# Fitting an antibody to a charged patch on ribonuclease P protein

How does an antibody grip a surface where acids and bases sit side by side? Charged groups are comfortable in water, and a side chain that attracts one may repel its neighbor. That is the problem posed by this site on the ribonuclease P protein component from Phycisphaerae.

The target sequence is: MLFSRKARLTSKDDFARMFSEGTRKKSGPLLVYRRENELDRARLGLSVPKRVGNAVVRNLIKRRCREAFRALQHDLPGLDIMVTVRFHSPLPMESYKKLIVDGISK

The starting antibody variable domains are: VH: EVQLVESGGGLVQPKGSLKLSCAASGFTSSKNYMNWVRQAPGKGLEWVARIESKLNKYVTYYADSVKDRFTISRDDSQSMLYLQMNNLKTEDTAMYYCVRGRSRYWGQGTSVTVSS VL: DIQMTQSPASLSASVGETVTITCRASGNVNNNLAWFQQKQGKSPQLLVYNANTLLDGVPSRFSGSGSGTQYSLKINSLQPEDFGSYYCQHSSWNGFTFGGGTKLEIK

Computed backbone of the complex, before any changes:
Amino acid sequence: MLFSRKARLTSKDDFARMFSEGTRKKSGPLLVYRRENELDRARLGLSVPKRVGNAVVRNLIKRRCREAFRALQHDLPGLDIMVTVRFHSPLPMESYKKLIVDGISK
Amino acid sequence: EVQLVESGGGLVQPKGSLKLSCAASGFTSSKNYMNWVRQAPGKGLEWVARIESKLNKYVTYYADSVKDRFTISRDDSQSMLYLQMNNLKTEDTAMYYCVRGRSRYWGQGTSVTVSS
Amino acid sequence: DIQMTQSPASLSASVGETVTITCRASGNVNNNLAWFQQKQGKSPQLLVYNANTLLDGVPSRFSGSGSGTQYSLKINSLQPEDFGSYYCQHSSWNGFTFGGGTKLEIK
Repeated sequence: MLFSRKARLTSKDDFARMFSEGTRKKSGPLLVYRRENELDRARLGLSVPKRVGNAVVRNLIKRRCREAFRALQHDLPGLDIMVTVRFHSPLPMESYKKLIVDGISK
Repeated sequence: EVQLVESGGGLVQPKGSLKLSCAASGFTSSKNYMNWVRQAPGKGLEWVARIESKLNKYVTYYADSVKDRFTISRDDSQSMLYLQMNNLKTEDTAMYYCVRGRSRYWGQGTSVTVSS
Repeated sequence: DIQMTQSPASLSASVGETVTITCRASGNVNNNLAWFQQKQGKSPQLLVYNANTLLDGVPSRFSGSGSGTQYSLKINSLQPEDFGSYYCQHSSWNGFTFGGGTKLEIK
């Protein structure tokens, strides 16, 4: 299933709320923010800065993180999740899945 | 269709105990945070307690007004949420609501009256 | 801990009027604020979350606004079904805080 528009964190206000009220946890090369939302579905925002690699590398990481989220989302409560990616060699989707689960755990 | 149905309320004397129950249906209870919220007669809403999902190891939180007297718990195999209320006081008189998540889904409430 | 001061405590208005209810937080809540409606004898119902986002199915005559420590709920063209009590709420990872409520009565 494609990563739908409704599953995305995209607004400036969404990110501000994540930084002010969310919790932050380092999970390997990921910095994972989480905040409960008022929806009955999880949402994902990604930040893959240029320092991580060229466009090919960054798009690969984005795709694999989105695939990992898609595998998780129907098992998650209403959480807004933002993932900021630090420099690393791209990992398999299953690794990003485990890292995201660790990052949203308290 | 999410449904939350509270029960176990009633009349109790001060220093007594009650255990409230909330039967949940229409969702997988273990994946959800659950809360109790109360409302004294003619008064506003007051959050009471929260229990985390299984992913977050069922960690609990309490309002200062009920700490050490109330215990929130859950049984995900039966899709039940509980509130054990001990050493009750007259100020605990309220309608008690079971609430899923960030207050989007509410039960109808169960009434607790603490009176001599 | 954040405390929420809601005003007015009660408000009388006629059908068709526009009313505004305010909520002040003791510290910056950065739009982590929700509005609830409670009709007499019923459970509270979510109207607005994240300060200004209307829950699907809520009439567009409701709107939320504000930032920082000051927030408002506006109800345009009051309808008979809008009378009841209104609460603001701030949520954090370990609990909720509600405003004191506003009782909206028919004049």

Nothing here is measured in a lab: the structures and the verdict on each mutation both come from computer prediction. Antibody residues carry H: for the heavy chain or L: for the light chain, and target residues have no prefix. Numbering runs sequentially along each chain. Every mutant is made from, and compared with, the baseline, meaning the best design so far.

## The heavy-chain binding loops and CDR-L1

What happens when H:Glu52 to Tyr in CDR-H2 is paired with H:Arg102 to Tyr in CDR-H3? The mutant ranks lower than the starting design. Originally, H:Glu52 forms a salt bridge with Lys106, while H:Arg102 pairs with Glu38 and hydrogen-bonds to the Glu36 backbone. Each also sits near a like charge, Glu36 and Arg35 respectively. Neutral tyrosines probably sacrifice more attraction than they relieve repulsion, though the mutant cannot be placed reliably on the target.

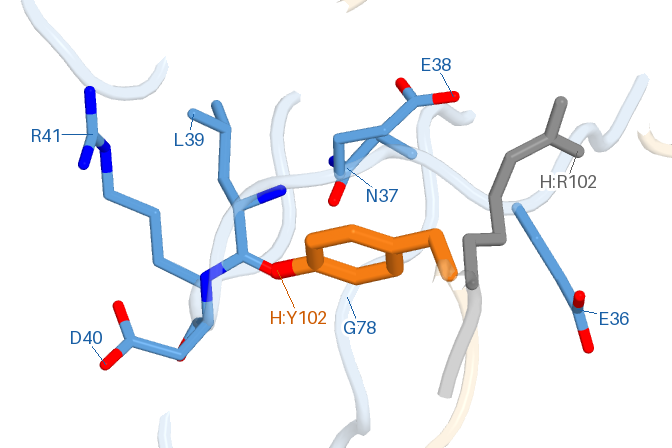
H:Arg102 to Tyr beside the target stretch from Glu36 to Arg41, with the old side chain gray, the new one orange and target residues blue. Dashes in these pictures mark polar contacts in a single prediction; the text goes by what most predictions agree on, which may be fewer bonds.

How does L:Asn30 to Lys fare in CDR-L1? Predicted binding is stronger, and this mutant becomes the baseline. The asparagine hydrogen-bonds to Ser20, whereas lysine only grazes Glu21, whose negative charge may still attract it. Contacts also shift elsewhere: H:Lys31 gains a hydrogen bond to the His74 backbone and H:Tyr33 one to Glu36, while H:Arg50 loses its salt bridge to Glu36 and H:Asn56 its hydrogen bond to Arg34. The benefit may therefore be partly indirect.

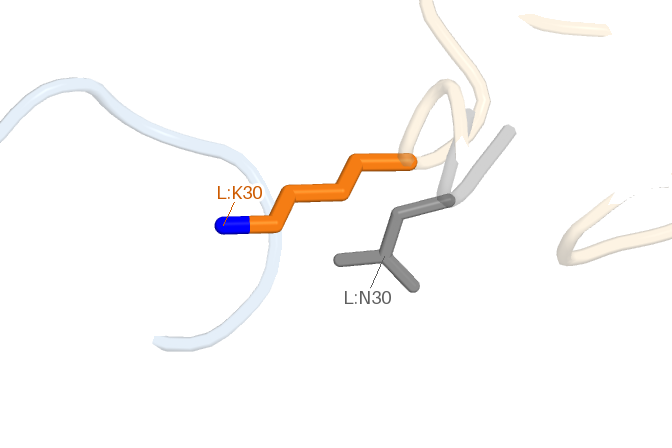
L:Asn30 to Lys, with no target residue near enough to draw.

What about H:Arg102 to Ala together with L:Lys30 to Thr? This pair ranks far lower. In the baseline, H:Arg102 forms salt bridges with Glu36 and Glu38, which alanine has neither the reach nor the charge to replace. Threonine also removes the positive charge near Glu21. The mutant has no dependable binding geometry, and either mutation could contribute.

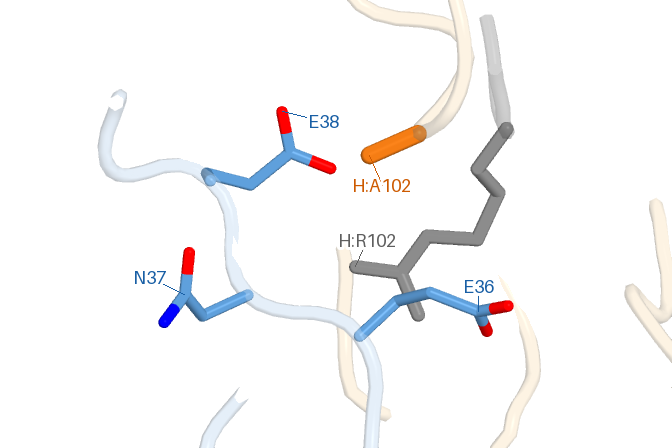
H:Arg102 to Ala next to target residues Glu36, Asn37 and Glu38.

Does CDR-H2 accept H:Glu52 to Trp? Predicted binding is much weaker. The glutamate lies against Lys106 and pairs with its charge, while the tryptophan mutant finds no convincing fit. As with the earlier tyrosine, a bulky neutral ring replaces an acid, suggesting that this position needs the charge, the smaller size or both.

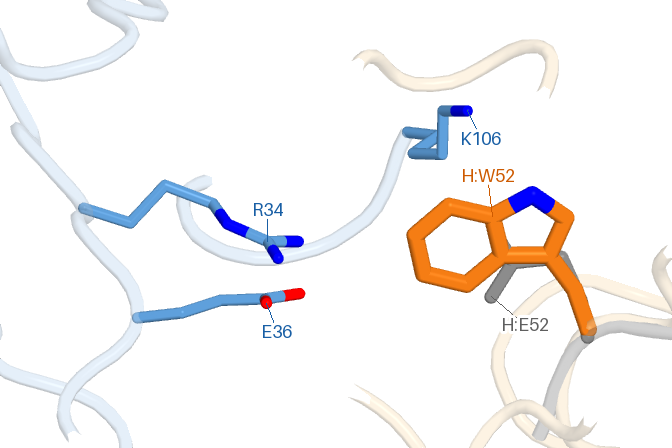
H:Glu52 to Trp among target residues Arg34, Glu36 and Lys106.

## Around the acidic loop and the nearby helices

What does L:Leu55 to Pro do in CDR-L2? It ranks far below the baseline. The leucine only brushes Glu38, so lost contact hardly explains the drop, and the mutant's position is uncertain. Proline restricts the backbone and lacks an amide hydrogen, so it may distort this part of the light chain.

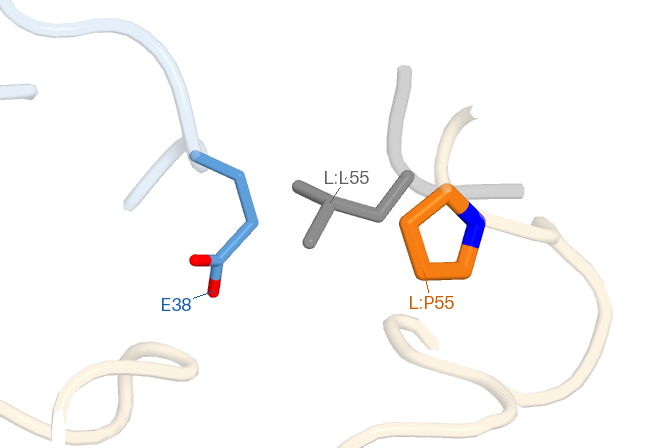
L:Leu55 to Pro beside the target's Glu38.

And if the heavy chain takes both H:Leu55 to Tyr and H:Tyr105 to Arg? Predicted binding weakens sharply. H:Leu55 in CDR-H2 makes a hydrophobic contact with Ile104, and H:Tyr105 in CDR-H3 rests against Asp40 and hydrogen-bonds to it. Tyrosine may crowd the first site, or arginine may fit the second poorly despite its complementary charge. With no trustworthy model of this complex, both remain guesses.

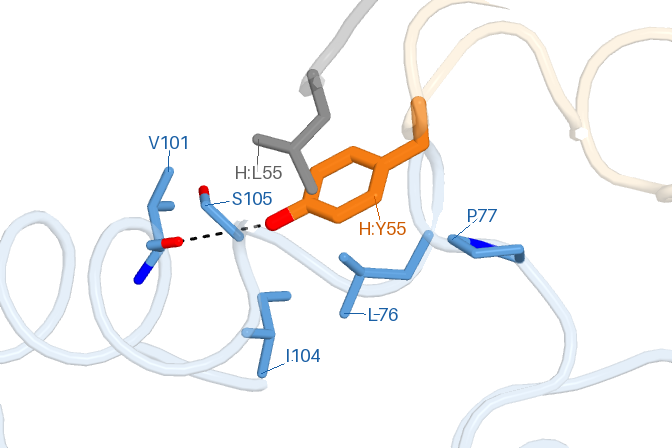
H:Leu55 to Tyr near target residues Leu76, Pro77, Val101 and Ile104.

What follows from removing a side chain with L:Lys30 to Gly? The mutant ranks lower. Glycine, like lysine, makes only marginal contact with Glu21, but in CDR-L3 a backbone hydrogen bond between L:Trp93 and Lys106 disappears. Lysine outranks both asparagine and glycine, which fits a loose electrostatic attraction, although glycine may also make the loop too flexible.

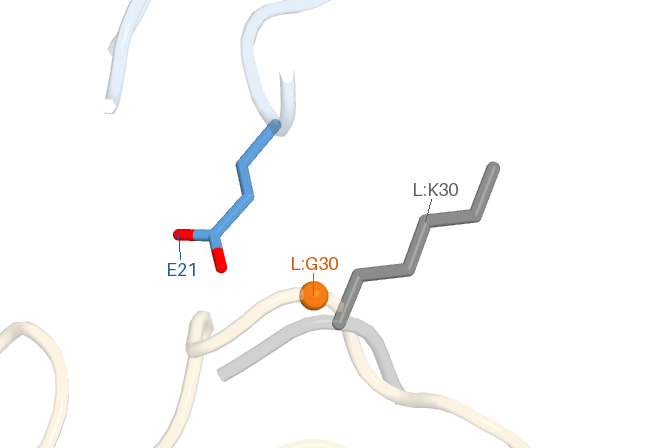
L:Lys30 to Gly near the target's Glu21.

How does a charge reversal in CDR-H3, H:Arg100 to Glu, play out? Predicted binding is far weaker. The arginine forms a salt bridge with Asp40, and the mutant has no clear docking position. Glutamate would bring a negative charge up to an acidic loop, probably turning attraction into repulsion.

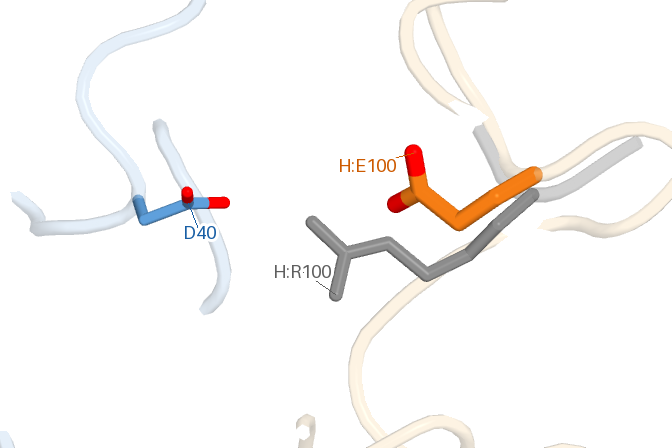
H:Arg100 to Glu facing the target's Asp40.

## CDR-L2, its framework neighbor and CDR-H1

What comes of combining L:Tyr49 to Phe with L:Asn52 to Tyr? The ranking is essentially unchanged, and neither mutation is kept. At framework position 49, phenylalanine retains the contact with Glu38 and adds Asn37. In CDR-L2, tyrosine turns a glancing contact with Arg17 into packing and a hydrogen bond. Extra contacts evidently need not improve a design, though opposing effects could be cancelling here.

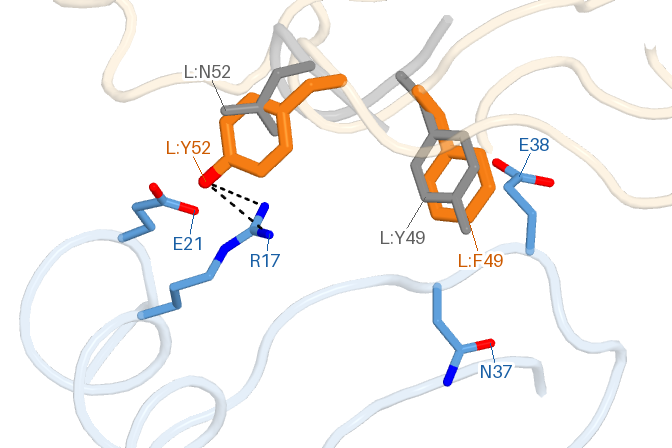
L:Tyr49 to Phe and L:Asn52 to Tyr with target residues Arg17, Glu21, Asn37 and Glu38.

What about L:Tyr49 to Met alone? This mutant ranks higher and becomes the baseline. Where tyrosine meets only Glu38, methionine lies along Glu36, Asn37 and Glu38. Nearby, L:Thr53 gains contact with Glu38 as L:Leu46 loses it. A flexible, unbranched side chain plausibly follows this stretch of the target better than a rigid ring does.

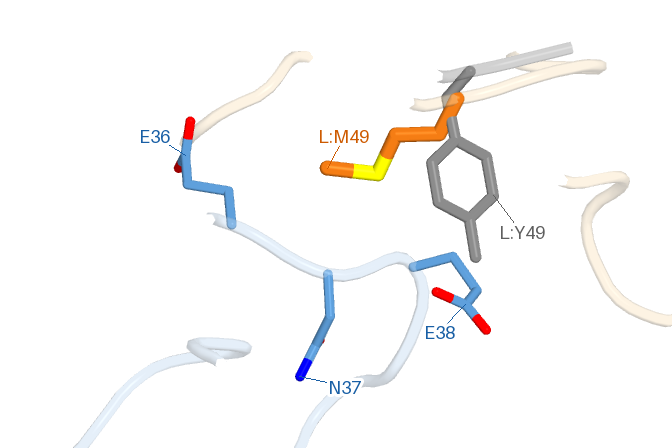
L:Tyr49 to Met alongside target residues Glu36, Asn37 and Glu38.

Is there room in CDR-H1 for H:Asn32 to Phe? Predicted binding becomes much weaker. The asparagine scarcely reaches Pro77, and the mutant cannot be positioned with confidence, so contacts do not explain the loss. A large ring might disturb the loop that holds H:Lys31 and H:Tyr33 against the target.

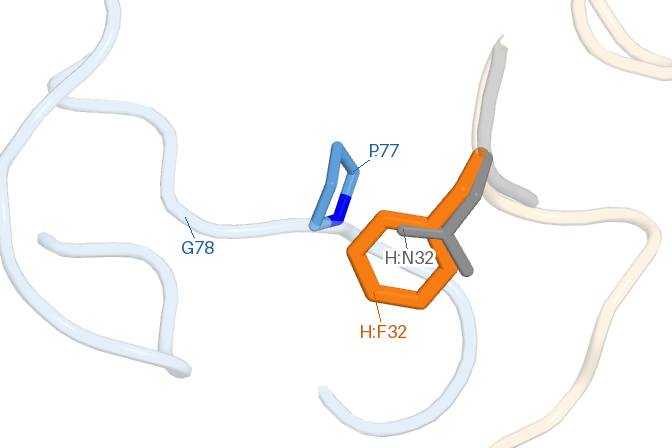
H:Asn32 to Phe near target residues Pro77 and Gly78.

How does CDR-L2 respond to the polar replacement L:Leu55 to Asn? The mutant ranks far lower. In the current baseline the leucine sits against Glu38, whereas asparagine leaves the binding arrangement unresolved. Since proline also fares badly, leucine's particular shape and nonpolar bulk may support both this contact and the surrounding loops.

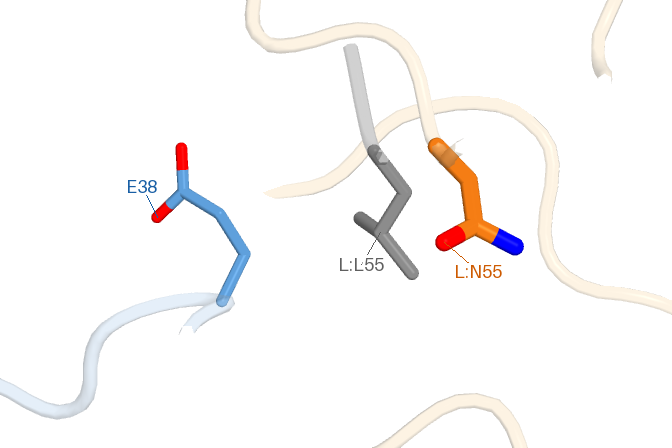
L:Leu55 to Asn next to the target's Glu38.

## From CDR-H3 to the edges of the site

Does it matter if CDR-H3 swaps one base for another, H:Arg104 to Lys? Predicted binding is stronger, and the lysine is carried forward. Both residues form a salt bridge with Asp40 and a hydrogen bond to the Glu38 backbone, so the contacts leave the gain unexplained. Lysine's smaller charged tip may simply fit more comfortably.

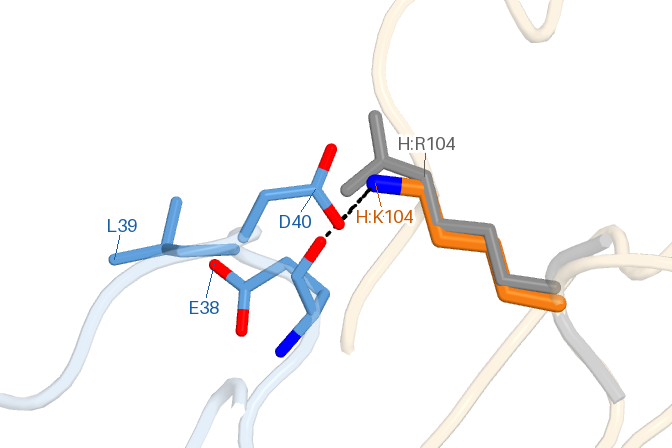
H:Arg104 to Lys beside target residues Glu38, Leu39 and Asp40.

What is the effect of L:Asn31 to Val in CDR-L1? It ranks much lower than the baseline. The asparagine touches Glu21 on a target helix and hydrogen-bonds to it, while no reliable complex emerges for the mutant. Valine's side chain cannot donate that bond, and would probably leave the acid facing a nonpolar surface.

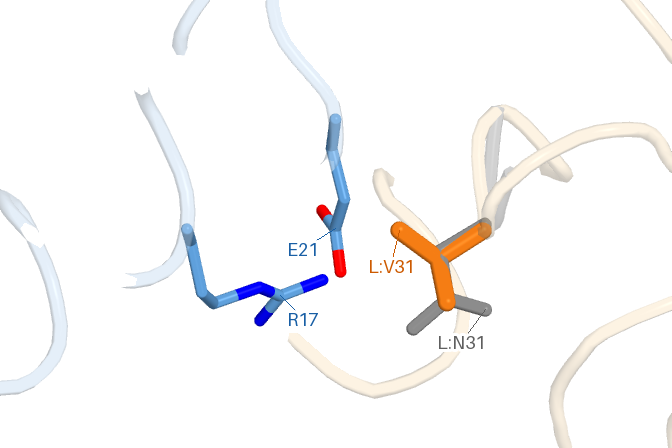
L:Asn31 to Val near target residues Arg17 and Glu21.

What happens with H:Ser53 to Asn in CDR-H2 plus L:Trp93 to Asp in CDR-L3? The pair ranks higher, and both mutations are kept. Tryptophan rests against Lys106; aspartate keeps that contact, makes a backbone hydrogen bond to it and adds a salt bridge with Arg34. H:Ser53 has no consistent target contact, and asparagine just skims Pro77. The new charge pair is an appealing explanation, but neither mutation is tested alone.

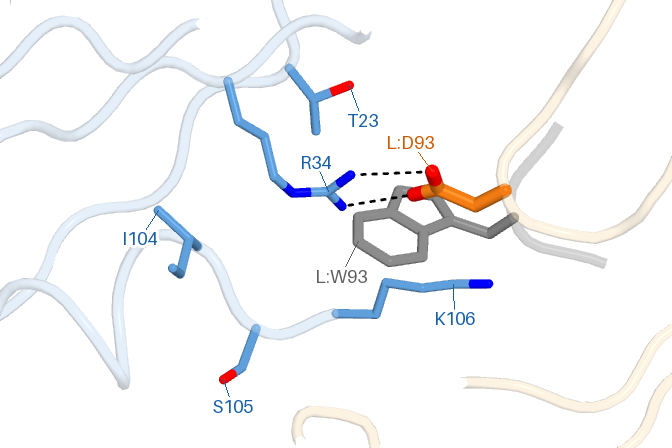
L:Trp93 to Asp among target residues Thr23, Arg34, Ile104, Ser105 and Lys106.

## What this target wants from a binder

The best design overall is: VH: EVQLVESGGGLVQPKGSLKLSCAASGFTSSKNYMNWVRQAPGKGLEWVARIENKLNKYVTYYADSVKDRFTISRDDSQSMLYLQMNNLKTEDTAMYYCVRGRSKYWGQGTSVTVSS VL: DIQMTQSPASLSASVGETVTITCRASGNVKNNLAWFQQKQGKSPQLLVMNANTLLDGVPSRFSGSGSGTQYSLKINSLQPEDFGSYYCQHSSDNGFTFGGGTKLEIK

It carries H:Ser53 to Asn, H:Arg104 to Lys, L:Asn30 to Lys, L:Tyr49 to Met and L:Trp93 to Asp. It ranks far higher than the start, and its interface is predicted with moderate confidence.

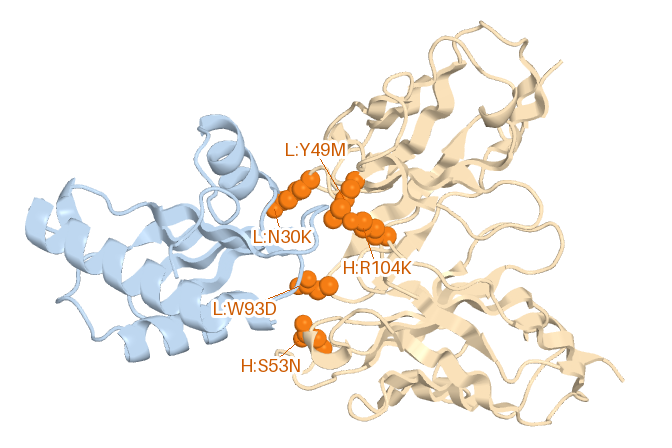
The whole final complex, with the target pale blue, the antibody pale orange and side chains that differ from the start as orange spheres.

The predictions favor matching charge patch by patch. The acidic stretch from Glu36 to Asp40 suits a basic CDR-H3, with H:Arg100 and H:Lys104 pairing with Asp40, H:Tyr105 hydrogen-bonding to it and H:Arg102 lying against Glu36. Lys106 and Arg34 are met by acids, H:Glu52 and L:Asp93. Near Glu21, the favored residues are a hydrogen-bond donor, L:Asn31, and a base, L:Lys30.

Around these polar contacts, the predictions favor nonpolar side chains without rings: L:Met49 and L:Leu55 along the acidic stretch and, less certainly, H:Leu55 on Ile104. They argue against removing or reversing the paired charges, placing aromatic rings at H:Asn32 or H:Glu52, and assuming that a residue with little target contact is free to change.